# Designing a nanobody against SPH13

The target is S-protein homolog 13 (SPH13) from Arabidopsis thaliana.

Target sequence: GRLELKNEISGVASVRKAKLAVRCWSNEDDLGWNMLKPKQSRIWKFTTMNMWPFQKTEFRCQFRSGFGTTNEDVVTVFSVKDGFRKQCGVGGDECFWVAKRDGFYLRRIVKDGGGDSRKKYVDVLKSKWVWKW

Starting nanobody: QVQLQESGGGLVQAGGSLRLSCAASGFTFDDYAMGWYRQAPGKEREFVATITWEGSTYYADSVKGRFTISRDNAKNTVYLQMNSLKPEDTAVYYCARVEFDTSGWKYDYWGQGTQVTVSS

Predicted structure:
Amino acid sequence: GRLELKNEISGVASVRKAKLAVRCWSNEDDLGWNMLKPKQSRIWKFTTMNMWPFQKTEFRCQFRSGFGTTNEDVVTVFSVKDGFRKQCGVGGDECFWVAKRDGFYLRRIVKDGGGDSRKKYVDVLKSKWVWKW
Amino acid sequence: QVQLQESGGGLVQAGGSLRLSCAASGFTFDDYAMGWYRQAPGKEREFVATITWEGSTYYADSVKGRFTISRDNAKNTVYLQMNSLKPEDTAVYYCARVEFDTSGWKYDYWGQGTQVTVSS
């Protein structure tokens, strides 16, 4: 499997406003807090397991941006459960998340049934940034 | 050098109104969220309101509907309009600048505070 988190927050006036603090973990790893600059990505590659005694592969993250945090304090960004994997698009083994100025988005690959050779993405809003004080 | 100076506090009867001001200097005001906190005797500082650099506002449940935060970027000033004041609003009110890093949202500079006293 593959999980990518990309900071696409764009703010021409101040780089300070465009940074993104991210903490992500699974049952096996906690990578701590990291700061993503504009256009930077954090990528995880992993083997998915959904059988005992192996724990279910699930990645959860917390976010802090110059515009707030997600509505939920902890966001599931990858899970081996079929309902979750289907949200990530074709194949369901790769999830791509994008932080933008107005919120946090799931980027889904859309199948091209019209013969166009270009890949197309649809960004689906997960949460607007909210201030939690 | 960052400076935050609150004014507009005082004594007011319950049901009355006050408007607090916070004049800011020493930094690019437009780049920062600004907030108001308060501290009553014997209590910890309590969040009151925040306004972002884009003008979005957020309030503690205890003041929602009664208090309004605003900013004037041309004057480097943030305001707190306090209506329908109650004795439990009695506190020292602090203006604060908001910053964030990997540790979270932080109030890295505070003013000296202005006293608000609401009599019954």

The target site combines basic residues (R16, K17, K19, R64, R101) with aromatic ones (W33, F67, W131, W133). Numbering is sequential along each chain, not an antibody scheme. All structures and binding effects described here are computed, not measured.

## 1. T50I and Y107L

Q: What follows from T50I in CDR2 with Y107L in CDR3?

A: Predicted binding is reduced. Both original residues rest against target W133, whereas the variant cannot be placed reliably. Aliphatic replacements may suit that ring less well, but neither change is tested alone. The starting design stays.

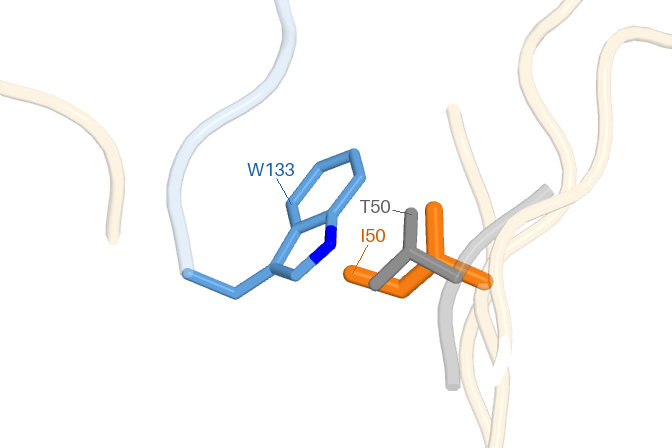
T50I beside target W133, with the old side chain gray, the new one orange and the target blue. In every panel, a dashed line is a polar contact in that particular model; only those that persist from model to model count as bonds in the text.

## 2. D30E and D31Y

Q: How does CDR1 respond to D30E and D31Y?

A: The variant is expected to be a weaker binder and is dropped. D30 only grazes target K17, but D31 forms a salt bridge with that lysine and a backbone hydrogen bond to target R16. Losing the charge at 31 is a plausible cause, though no dependable pose shows the new contacts.

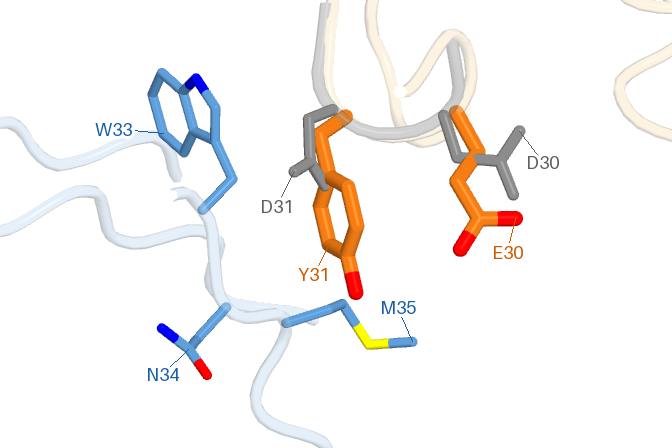
D30E and D31Y near target W33, N34 and M35, with the old binder overlaid on the new pose.

## 3. A33R and T52S

Q: What do A33R in CDR1 and T52S in CDR2 do?

A: They are predicted to strengthen binding, and both carry forward. Binder R33 reaches target W131, where alanine made no steady contact, while S52 gives up threonine's contact with that ring. Binder D30 also gains a backbone hydrogen bond to target K17. Arginine often lies favorably against aromatic rings, but the credit belongs to the pair.

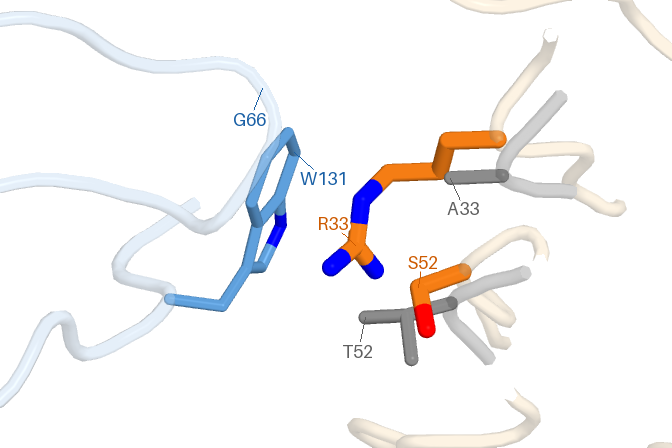
A33R and T52S with target G66 and W131.

## 4. E54I

Q: What is the effect of E54I in CDR2?

A: The modelled interaction gets much weaker, so E54 stays. Glutamate forms a salt bridge with target R101, which isoleucine cannot do, and the variant finds no reliable placement. This single change suggests that the charge pairing matters.

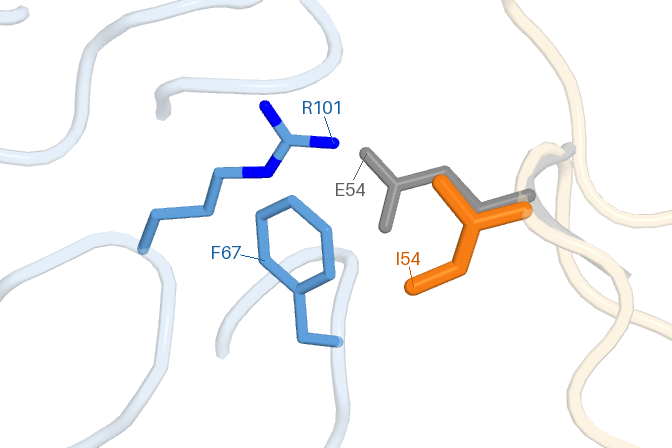
E54I with target F67 and R101.

## 5. D31L and F100H

Q: How does D31L in CDR1 fare alongside F100H in CDR3?

A: Predicted binding is sharply reduced, and neither is kept. D31 had engaged target S14, R16 and K17, while F100 lay across target K19, A21 and R64 through G66. Removing a charge and shrinking a hydrophobic ring could both hurt, but the new pose is too uncertain to interpret.

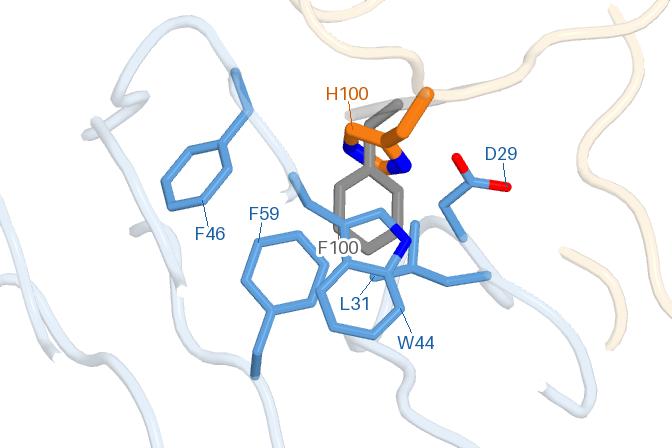
F100H near target L31, W44 and F46, with the old binder overlaid on the new pose.

## 6. R33G and V98L

Q: What happens with R33G in CDR1 and V98L in CDR3?

A: Predicted binding is slightly improved, making this the best design so far. Glycine loses arginine's contact with target W131, while leucine touches target W131 and W133 as valine did. Binder S52 and S56 now meet W131, and E54 meets target F67, perhaps offsetting the loss of a salt bridge and a hydrogen bond to target K19.

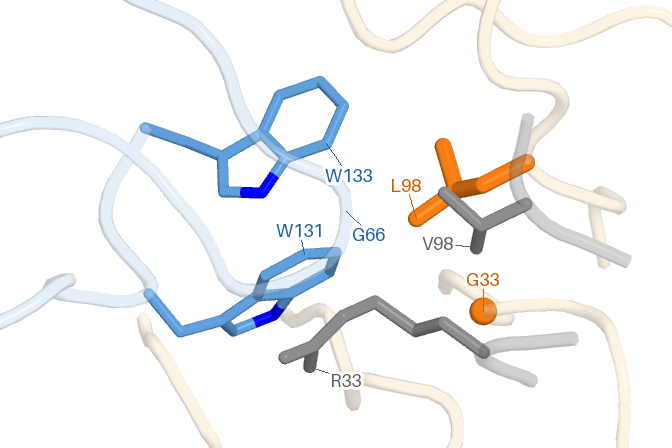
R33G and V98L with target G66, W131 and W133.

## 7. G33A

Q: What does adding a methyl group through G33A do?

A: The modelled interaction gets stronger, and alanine is kept. Unlike glycine, it sits against target W131. Binder T50 gains a hydrogen bond to that tryptophan, and E99 and F100 recover their bonds to target K19. The methyl may fill a small gap or steady CDR1.

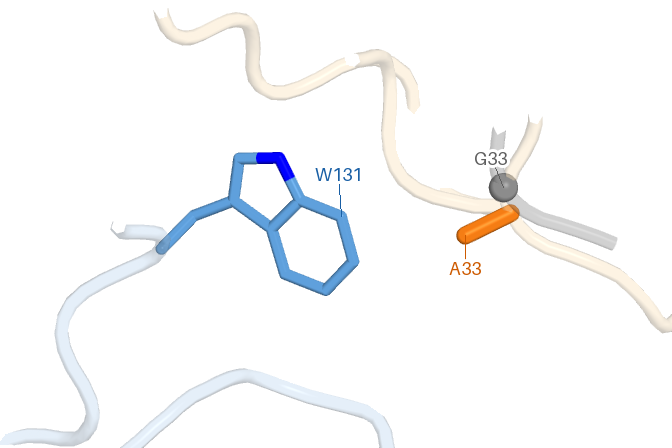
G33A beside target W131.

## 8. T50S, W53Y and G104D

Q: How do T50S and W53Y in CDR2 combine with G104D in CDR3?

A: Together they are predicted to weaken binding and are discarded. S50 hydrogen-bonds to target W131 and W133 but lacks threonine's packing on them. Y53 retains target K17 and F67, yet loses tryptophan's contacts with target V12 and G66. D104 adds a salt bridge to target R64, apparently too little to cover the losses.

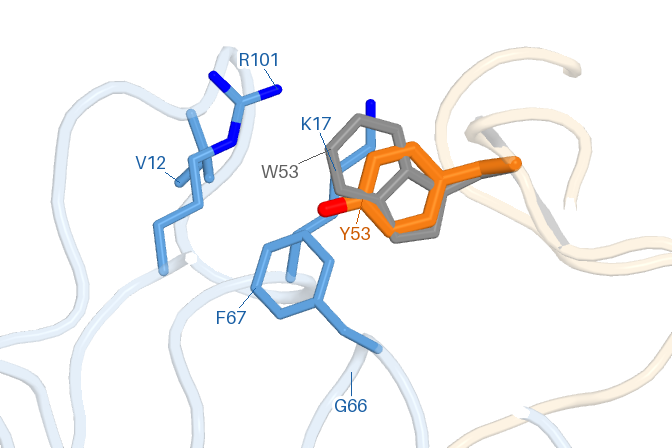
W53Y with target V12, K17, G66, F67 and R101.

## 9. T50S and S103T

Q: What if T50S is paired with S103T in CDR3?

A: Predicted binding is essentially unchanged, so variant 7 remains the best design so far. S50 again trades packing on the target's tryptophans for a hydrogen bond to the W133 backbone. T103, like serine, only brushes target R64. Elsewhere, CDR3 gains contacts with target R64 and G66 and loses some with W133, which may balance out.

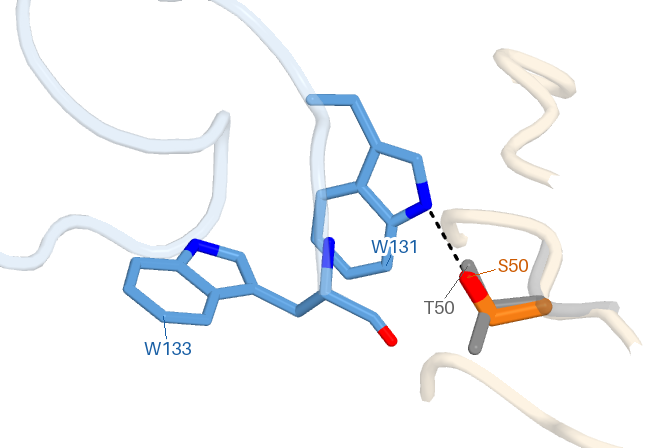
T50S with target W131 and W133.

## 10. K106T

Q: How does K106T in CDR3 affect the design?

A: It is expected to be a weaker binder, though with some doubt, and K106 stays. Either side chain merely skims target W133. Binder F100 loses contact with target A21 while W105 and Y107 gain contacts, so the interface offers no clear explanation.

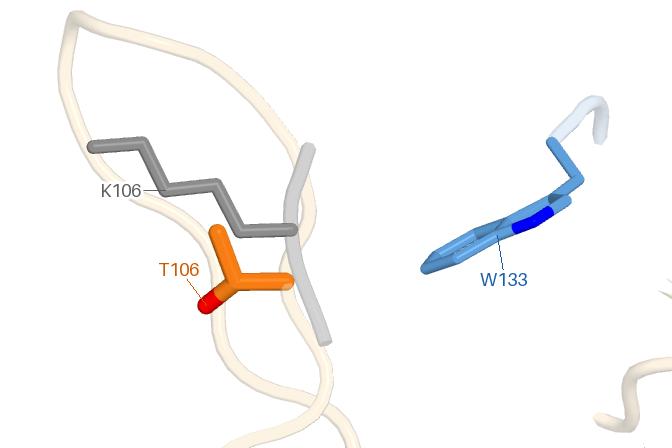
K106T beside target W133.

## 11. L98V and G104D

Q: What comes of L98V with G104D, both in CDR3?

A: Predicted binding is reduced, and the pair is set aside. Valine still touches target W133, and D104 pairs with target R64. However, binder T50 loses its hydrogen bond to target W131, and E99 and F100 lose their bonds to target K19. The shorter side chain may seat the surrounding residues differently.

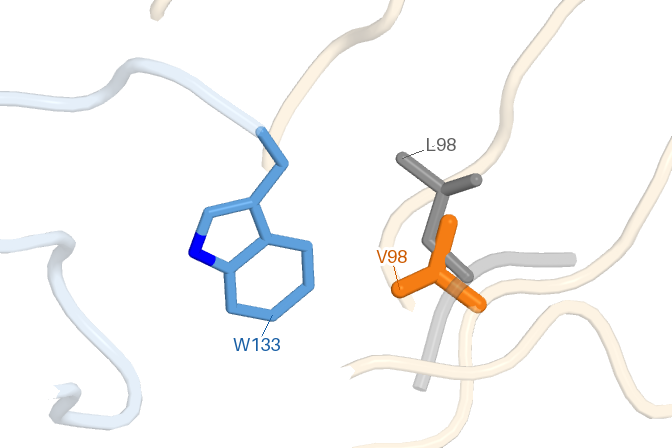
L98V beside target W133.

## 12. S103T and G104D

Q: What results from the adjacent CDR3 changes S103T and G104D?

A: The variant is expected to be a stronger binder and becomes the best design so far. Both positions previously only grazed target R64. Now T103 nestles against target A21, W33, N34 and M35 and makes a backbone hydrogen bond to R64, while D104 forms a salt bridge with that arginine. Binder W105 gains contacts with target S65 and G66, although the bonds to target K19 go.

Neither change improved predicted binding in its earlier combinations, so they may cooperate to position the loop, or their earlier partners may have masked a benefit.

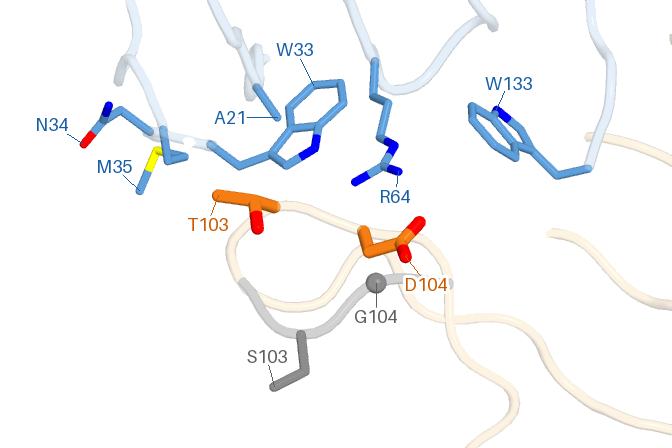
S103T and G104D with target A21, W33, N34, M35 and R64, with the old binder overlaid on the new pose.

## 13. D104W and W105Y

Q: What do D104W and W105Y do in the same loop?

A: They are predicted to weaken binding greatly and are not kept. W104 lies against target R64 but cannot replace aspartate's salt bridge. Y105 keeps tryptophan's partners and adds a hydrogen bond to the target G66 backbone. Lost charge and added bulk at 104 are plausible causes, though the smaller ring at 105 may contribute.

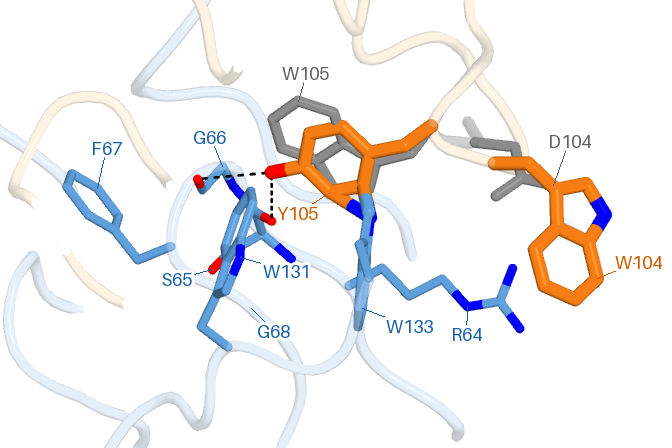
D104W and W105Y with target R64, S65, G66, W131 and W133.

## 14. W53Q, E54W and L98Y

Q: How do W53Q and E54W in CDR2 fare with L98Y in CDR3?

A: The modelled interaction gets far weaker, and all three are dropped. The binder shifts, with position 53 leaving target K17, G66 and F67 for W131. W54 and Y98 also reach that tryptophan, while the salt bridges from E54 to target R101 and D31 to target K17 disappear. As variant 4 suggests, hydrophobic bulk seems a poor substitute for charge at 54.

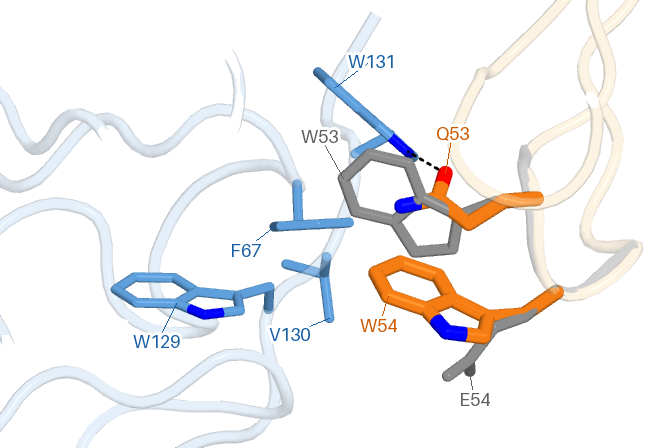
W53Q and E54W with target F67, W129 and W131, with the old binder overlaid on the new pose.

## The resulting design

Variant 12 is the best overall, carrying T52S, V98L, S103T and G104D, with position 33 back at alanine. Its predicted binding is much improved over the start, and its interface is modelled with moderate confidence.

Final sequence: QVQLQESGGGLVQAGGSLRLSCAASGFTFDDYAMGWYRQAPGKEREFVATISWEGSTYYADSVKGRFTISRDNAKNTVYLQMNSLKPEDTAVYYCARLEFDTTDWKYDYWGQGTQVTVSS

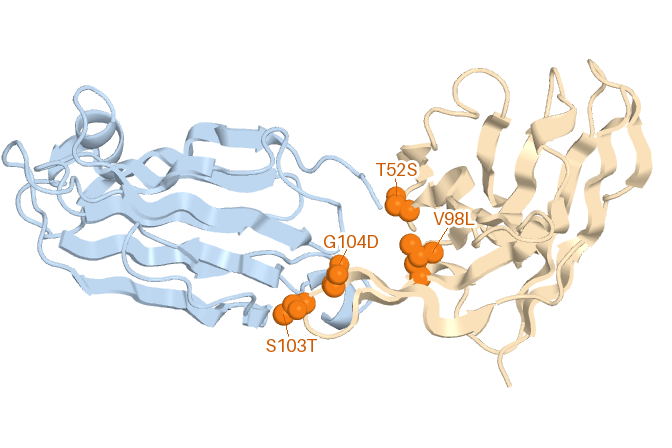
The whole final complex, with the target pale blue, the binder pale orange and side chains that differ from the start as orange spheres.

## What SPH13 wants from a binder

The predictions favor acidic side chains facing the target's basic ones: binder D31 with K17, E54 with R101, E99 with R16 and, alongside T103, D104 with R64.

Around target W131 and W133, they favor compact binder residues (A33, T50, S52) together with the larger L98 and W105. Binder aromatics W53 and F100 cover the surface around target G66, and T103 meets target W33 through M35.

The models disfavor replacing the acids at binder positions 31, 54 or 104 with hydrophobic or aromatic residues, and shrinking the aromatics at 53, 100 or 105. Of these warnings, only the one at 54 rests on a change tested alone.